A nanobody against a bacterial BrnT family toxin

The site on this bacterial BrnT family toxin poses a problem of mixed chemistry. Lysines and arginines project from its helices and strands, an acidic loop lies nearby, and nonpolar side chains sit among the charges. A binder has to accommodate all three, and any charge it buries must make up for the water it sheds.

Target sequence: MNFEWNELKDQRNYKKHGIFFAEAATALFDPHAIQIPDHDSDSSEERFIALGYSIKSRLLIVVYTIRTYVGKEEVYRIISARKATKTEQKQYEK

Starting nanobody: QVQLQESGGGLVQAGGSLRLSCAVSGSISSIDDIDWYRQAPGKQRELVASLFRFGSTKYADSVKGRFTITRDNAKNTVYLQMNSLKPEDTAVYYCHADVVSGGPDGELEEYWGQGTQVTVSS

The two are predicted to dock like this:
């Protein structure tokens, strides 16, 4: 998997949520990670949401898009990340 | 494009309540988080409450149990209900939104309102 993100967004995400996007990307390698449906979205932008454990053993919600650039493979663009709430943790444990 | 306009600030006595409103222009479905921040004179701006995508919320410890953030999607408006107000809650309150950029260059987008003054007197 190839990852990208905006560096200023990464800094803001860390200040707000305590999660760097480099850690968030590792949660996408959790073999038990689940995709959470975005049923609320009427957006023209397709988003994906993963609930998975990072390499630091924290259960994260990671919001990302998948981008295809001309002449390149797919890239996972990290948009936001935070620790899962207790309610979200229950979805992972089911 | 998102524009945010706060309202509902004012002067209130300690123990009282206020409800702040943040009217959002544009698509709320493109917004990742909507937040309330506050800034007291001589202090750094601090996060007060967040409403995350899918309805999860987070509160600063200083306001837990007293403040509630909610959303009315029909009106494109986010509220901060502030109960049991204390003089230390005196600040300018700002609405803030993080927006998902969908463009191929991945633009950084965040939006701030102009702020609304809340003054809590003893």
């Amino acid at each position: 998997m190839n990852f990208e993100w905006n560096e200023l967004k990464d800094q803001r995400n860390y200040k707000k949520h305590g999660i760097f996007f480099a850690e968030a990307a590792t949660a996408l390698f959790d073999p038990h990670a689940i995709q959470i449906p975005d049923h609320d979205s009427d957006s023209s932008e397709e988003r994906f949401i993963a609930l998975g454990y990072s390499i630091k053993s924290r259960l994260l919600i990671v919001v990302y898009t998948i981008r295809t650039y001309v002449g390149k493979e797919e890239v996972y663009r990290i948009i936001s990340a935070r620790k899962a709430t207790k309610t979200e943790q229950k979805q992972y444990e089911k | 494009q998102v524009q945010l306009q706060e309202s509902g600030g004012g002067l209130v006595q300690a123990g009282g309540s206020l409800r702040l409103s943040c009217a959002v222009s544009g698509s709320i479905s493109s917004i990742d988080d909507i937040d309330w921040y506050r800034q007291a004179p001589g202090k750094q701006r601090e996060l007060v409450a967040s409403l995350f995508r899918f309805g999860s919320t987070k509160y600063a410890d200083s306001v837990k149990g007293r403040f509630t953030i909610t959303r009315d999607n029909a009106k494109n408006t986010v509220y901060l209900q502030m109960n049991s107000l204390k003089p230390e809650d005196t600040a300018v309150y700002y609405c803030h939104a993080d927006v998902v950029s969908g463009g191929p260059d991945g633009e950084l987008e965040e939006y701030w309102g102009q702020g609304t003054q809340v003054t809590v007197s003893s």

Numbering is sequential along each chain and follows no antibody scheme. All structures and outcomes here are computed, so each verdict comes from a prediction and none from an assay.

At the start, binder D32 forms a salt bridge with target R47, and binder D33, D35, D98 and E110 pair with target K16 or R12. In CDR2, R53 pairs with target D38 and F54 rests against target D38 and I49. The CDR3 backbone hydrogen-bonds to target R67, Y69 and R77. Mutations are always in the binder, and each mutant is compared with the baseline, the best design so far.

The CDR3 mutant S101F, G103S, L108M, E110D ranks worse. In the baseline, L108 lies against target L8, K9 and R12, E110 pairs with R12, and the G103 backbone bonds to target R67, while S101 has no steady partner. A shorter acid or the loss of a flexible glycine could disturb these contacts, but the mutant has no reliable pose to check.

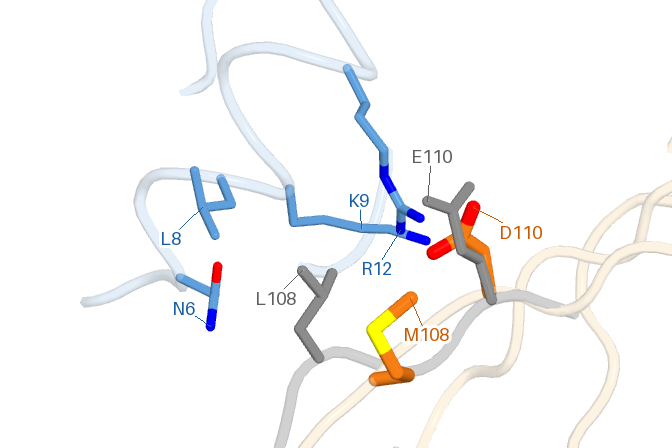
L108M and E110D overlaid on the earlier pose near target L8, K9 and R12, with old side chains gray, new ones orange and target residues blue. Each close-up shows one of several predicted models, with close polar atoms joined by dashes; a bond that most other predictions lack is treated as absent in the text.

F54T, S56I, S101G and G102L are predicted to destabilize the complex greatly. Threonine offers much less surface than the ring that covered target I49, and isoleucine cannot repeat the hydrogen bond from S56 to target E88. The two CDR3 positions had little contact to lose. The binder cannot be placed with confidence, so these explanations are inferences.

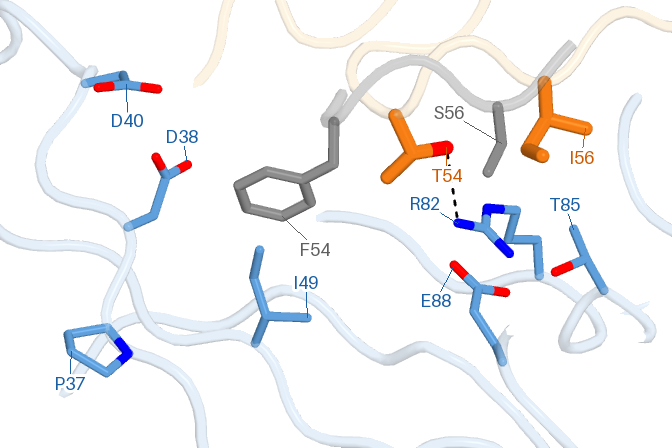
F54T and S56I near target D38, I49 and E88.

F52Y with G106P outperforms the baseline in silico. The pose shifts, and the CDR2 ring at 52 moves from target H17 and R82 to R82 and T85. In CDR3, the backbone bond at 106 switches from target R77 to R67, and binder D105 gains a salt bridge to R67. Proline may help by restricting the loop, though its effect cannot be separated from the tyrosine's. Both mutations carry forward.

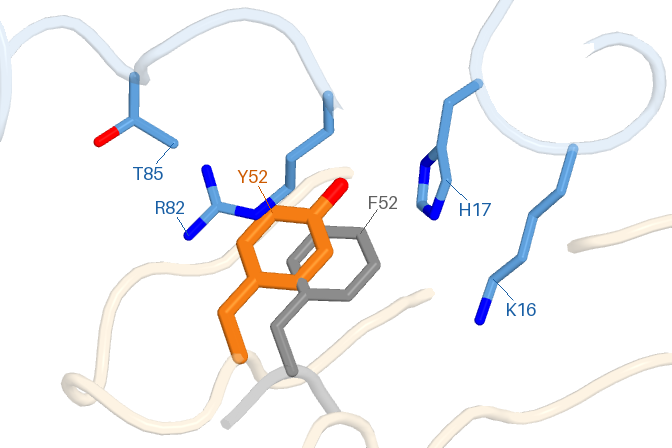
F52Y among target H17, R82 and T85.

With S56Y, H96Y and V99R, predicted affinity increases sharply, and the pose shifts again. Y56 gives up serine's bond to target E88 and lies against target R82 and T85, while binder Y52 now hydrogen-bonds to target H17. In CDR3, Y96 bonds to target R12, where histidine only grazed K16. R99 replaces an unengaged valine and pairs with target E45, despite the nearby positive charge of target R47. All three enter the baseline and share the credit.

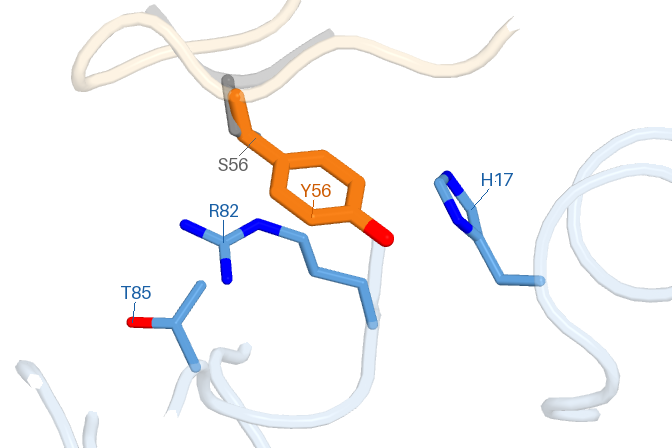
S56Y near target R82 and T85, with the old binder overlaid on the new pose.

S29G, D105P and E107Q leave the ranking about the same. The old side chains only brush the target: S29 of CDR1 at the acidic loop around D42, and D105 and E107 of CDR3 at R77 and N6. Their replacements engage no more closely. The bridge from binder R99 to target E45 disappears as other contacts form, suggesting it is dispensable. The baseline stays.

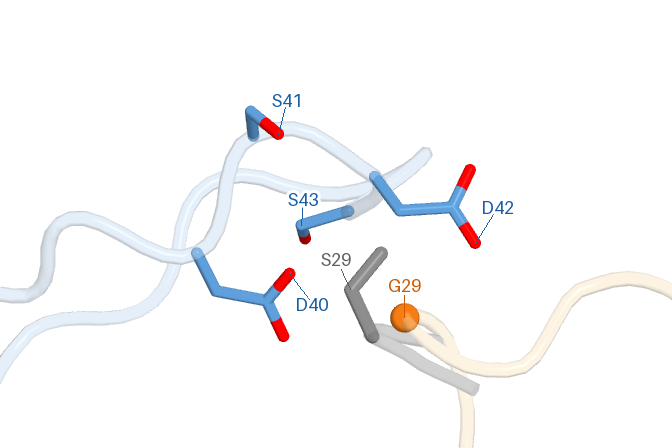
S29G beside target D40, S41 and D42.

The calculation disfavors Y56F with E110S. Phenylalanine keeps the contacts with target R82 and T85 and adds H17, whereas serine loses the salt bridge to target R12 and finds no other partner. Leaving position 110 unengaged is a plausible cost, although the missing hydroxyl at 56 may also matter.

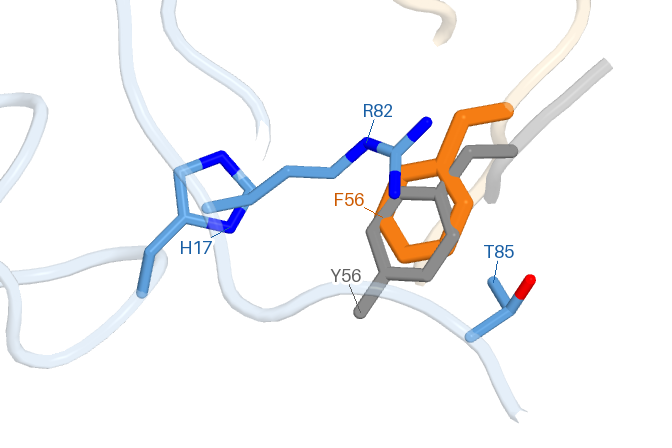
Y56F near target H17, R82 and T85.

V100Y with P106S underperforms badly in silico. In the baseline, V100 fits against target R77 and I79 and bonds to target R47 through its backbone, while P106 nestles against target E4, W5 and R77. Tyrosine may be too large for the first spot and serine too flexible and polar for the second, but no dependable pose emerges.

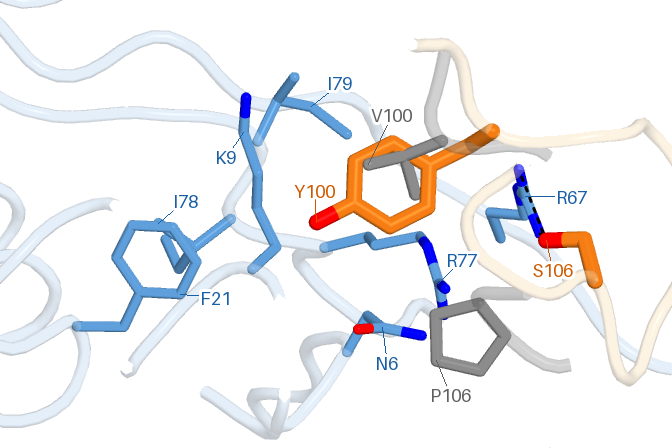
V100Y and P106S near target N6, R77 and I79.

Restoring three starting residues through Y52F, Y56S and P106G ranks far worse. This removes the hydroxyl that bonds to target H17, the ring against target R82 and T85, and the proline beside target W5. The binder's placement becomes uncertain. Evidently Y96 and R99, which remain, cannot sustain the earlier gain alone.

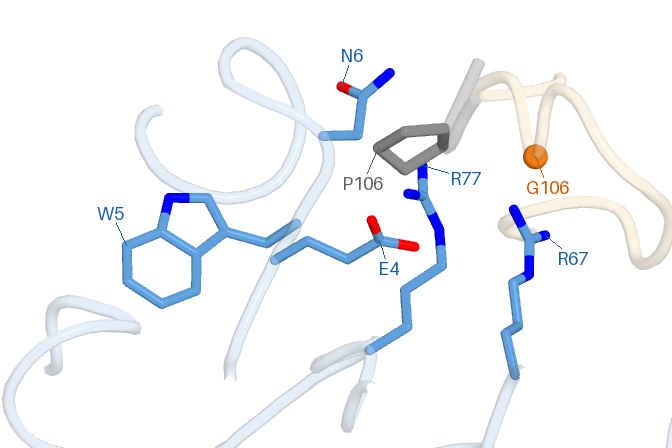
P106G near target E4, W5 and R77.

Predicted affinity falls steeply with S50N, F54S, R99D and E110R. S50 only skimmed target K16, but F54 covered target I36 and I49, which serine is too small to do. The charge reversals would set D99 near target E45 and R110 near target R12, turning salt bridges into likely repulsions. With no trustworthy pose, the blame cannot be divided.

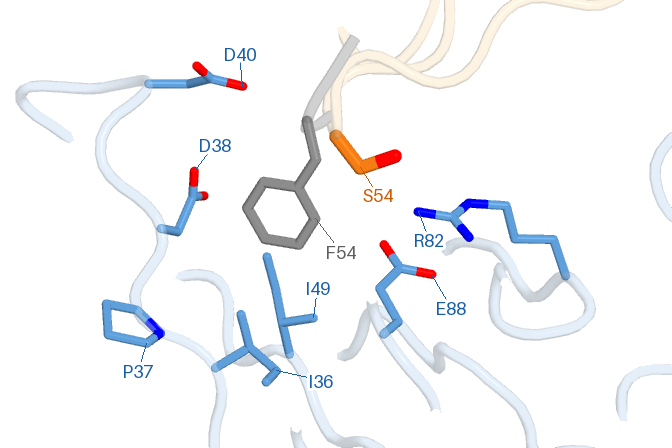
F54S overlaid on the earlier pose near target I36 and I49.

The mutant S29R, Y52L, G102D, D105E is favored by the calculation. R29 lies against target D42, bringing positive charge to the acidic loop, though without a salt bridge. L52 keeps contact with target H17 without tyrosine's hydrogen bond, and binder S50 gains a bond to target K16. D102 retains the backbone bond to target R67 despite sitting near acidic E45, and E105 still only grazes target R77. All four join the baseline.

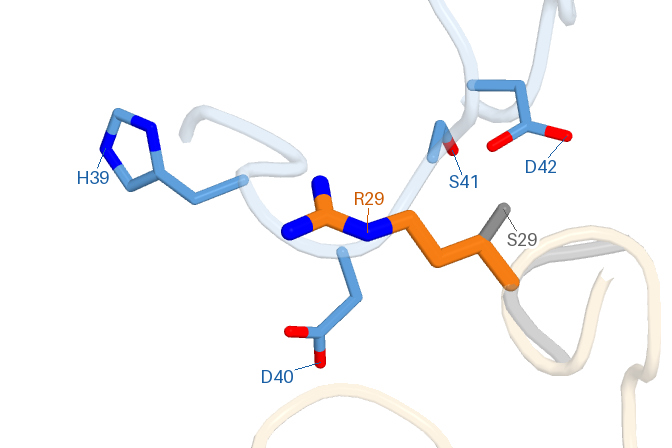
S29R beside target D40, S41 and D42.

Y96K, S101T and L108G are strongly disfavored by the calculation. Lysine puts a positive charge where tyrosine bonded to target R12, and glycine removes the side chain resting on target L8 and K9. Threonine adds a branch where the backbone bonds to target R77. Any of these could hurt, and the modelled pose is too uncertain to say which does.

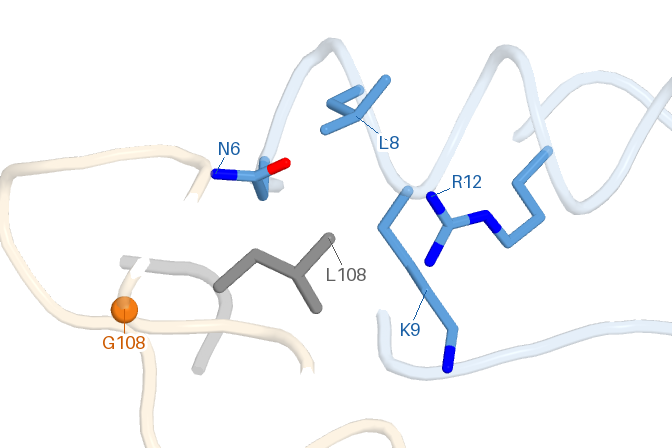
L108G overlaid on the earlier pose near target L8 and K9.

P106Y with E110P is predicted to destabilize the complex severely. Y106 still touches target R77 but loses proline's contacts with E4 and W5 and its backbone bond to N6. P110 gives up the bridge to target R12 and makes no steady contact. The disturbance reaches CDR1, where D32 leaves target I79 and D33 loses target K9. A larger ring appears to be no substitute for proline's fit.

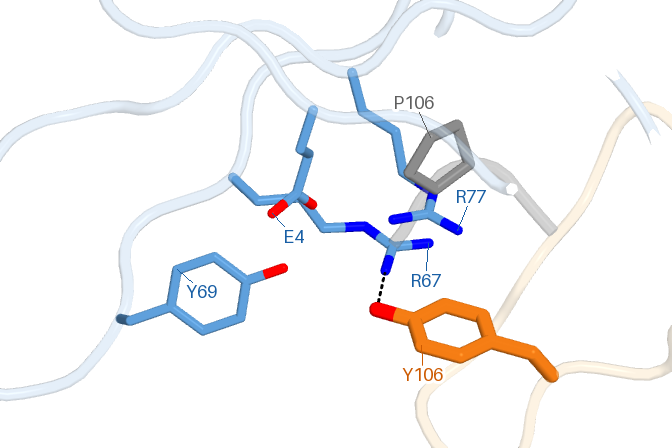
P106Y near target E4 and R77, with the old binder overlaid on the new pose.

Y56T, Y96D and L108F rank far worse, although the new contacts look reasonable. T56 hydrogen-bonds to target R82, D96 forms a salt bridge with target R12, and F108 touches target L8, K9 and R12. However, both tyrosine rings are gone, along with the contact from 56 to target T85 and those from binder L47 and S50 to target K16. The new polar pairs may not repay the lost packing.

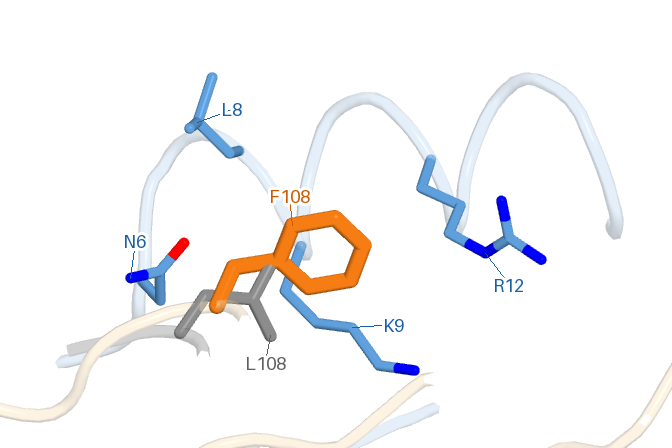
L108F against target L8, K9 and R12.

Predicted affinity is essentially unchanged by S30G, S50L, F54Y and G55L. L50 trades a hydrogen bond to target K16 for packing against K16 and H17. Y54 stays on target I49 and reaches I36, I61 and E88, while positions 30 and 55 remain peripheral. Keeping an aromatic ring at 54 may be why this set is tolerated. None of it carries forward.

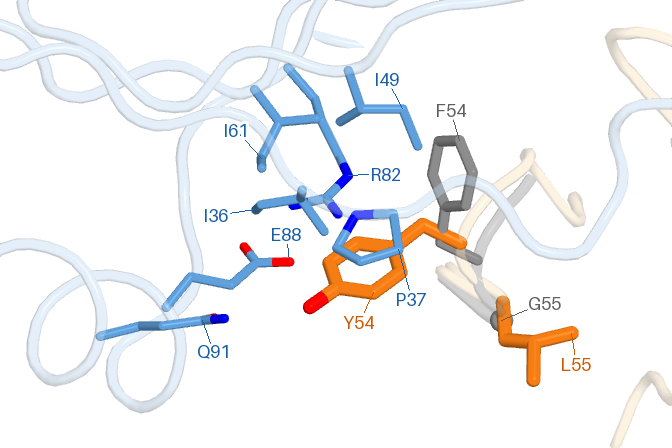
F54Y and G55L near target I36, I49, I61 and E88.

G55S with D102N ranks level with the baseline. Position 55 still only brushes target D40. N102 removes the like charge near target E45, adds a hydrogen bond to target R47 and keeps the backbone bond to target R67. The contacts do not explain why this tidier chemistry brings no gain, and the baseline stands.

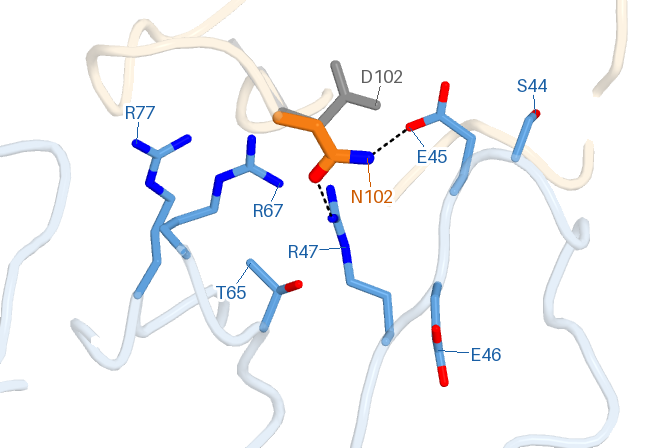
D102N among target E45, R47 and R67.

D33E, Y96R, D98R and P104F underperform by a wide margin in silico. D98 paired with target K9 and R12, and Y96 bonded to R12, so the new arginines would crowd an already positive helix. E33 lengthens an acid that bridged target K9 and K16, and F104 replaces a proline whose backbone bonded to target R77. Repulsion is a likely cause, but there is no credible pose to confirm it.

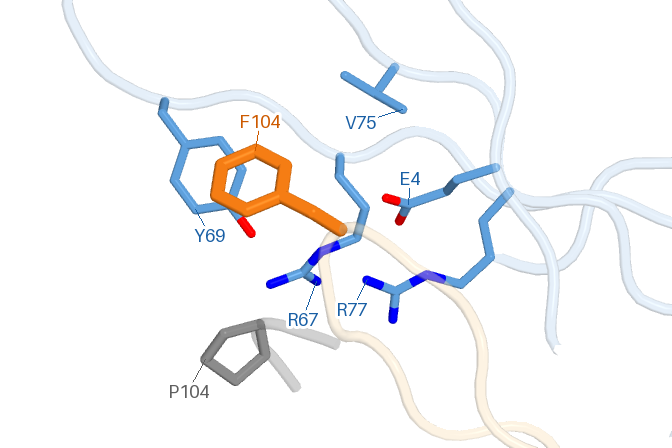
P104F overlaid on the earlier pose near target Y69 and R77.

E109Y with E110M is predicted to stabilize the complex. Position 109 has no steady target contact before or after. M110 exchanges the salt bridge to target R12 for nonpolar contact with target L8, and binder framework residue Y37 gains a hydrogen bond to R12. The bridge is therefore replaceable, perhaps because methionine supplies a contact that serine and proline did not. The pair enters the baseline.

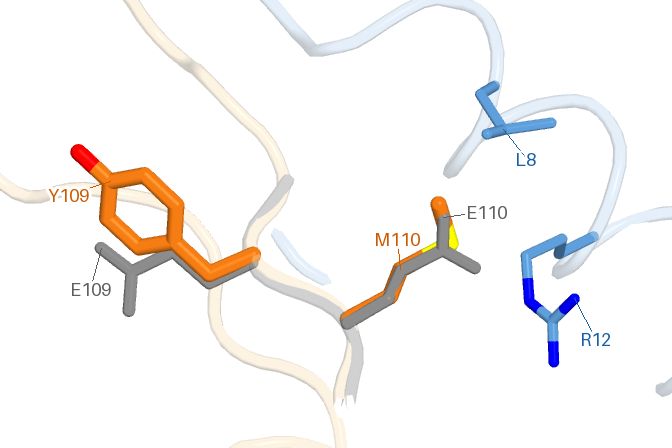
E109Y and E110M with target L8 and R12.

R53Y with Y96I produces a large drop in predicted affinity. R53 formed a salt bridge with target D38 and a hydrogen bond with S41, despite lying close to target R47. Tyrosine lacks that charge, and isoleucine at 96 cannot hydrogen-bond to target R12. The pose is unresolved, so either loss could be responsible.

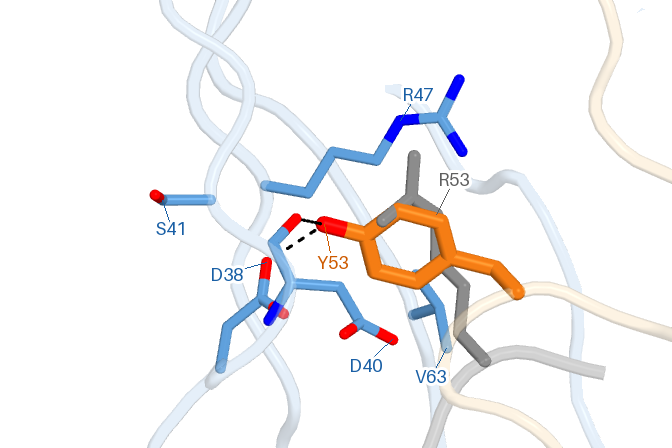
R53Y near target D38, S41 and R47.

The best design overall is the baseline reached with E109Y and E110M, which also carries S29R, F52L, S56Y, H96Y, V99R, G102D, D105E and G106P. It ranks far better than the start, and its interface is predicted with confidence.

Final sequence: QVQLQESGGGLVQAGGSLRLSCAVSGSIRSIDDIDWYRQAPGKQRELVASLLRFGYTKYADSVKGRFTITRDNAKNTVYLQMNSLKPEDTAVYYCYADRVSDGPEPELYMYWGQGTQVTVSS

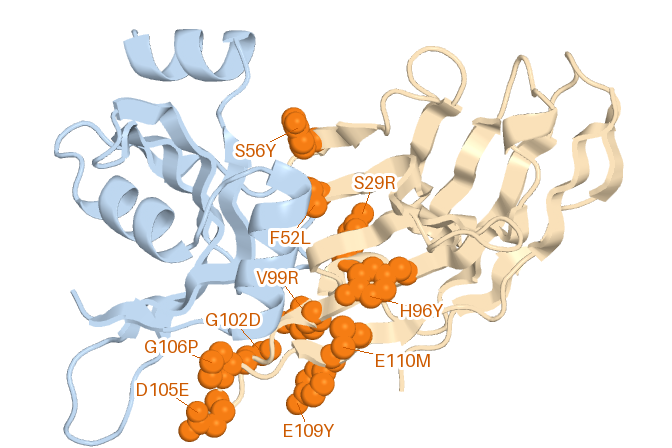
The final complex, with the target pale blue, the binder pale orange and side chains that differ from the start as orange spheres.

The predictions favor a binder that meets this target's charges while covering the surface between them. Acids at binder 32, 33, 35 and 98 face target R47, K16 and K9, and arginine at 53 pairs with target D38. The favored designs have an aromatic ring at 54 over target I36 and I49, tyrosine at 56 against target R82 and T85, and tyrosine at 96 on target R12. In CDR3 they combine backbone bonds to target R67, Y69 and R77 with valine at 100 against target I79, proline at 106 beside target W5, and leucine at 108 and methionine at 110 on target L8. Positions 29, 55, 102 and 105 appear more permissive.

The calculations argue against positive charge at binder 96, 98 or 110, small polar residues in place of the rings at 54 and 56, and replacing P106 or L108. Because the mutations were tested in groups, these preferences are inferences about individual positions, and an added salt bridge or hydrogen bond does not by itself predict a better design.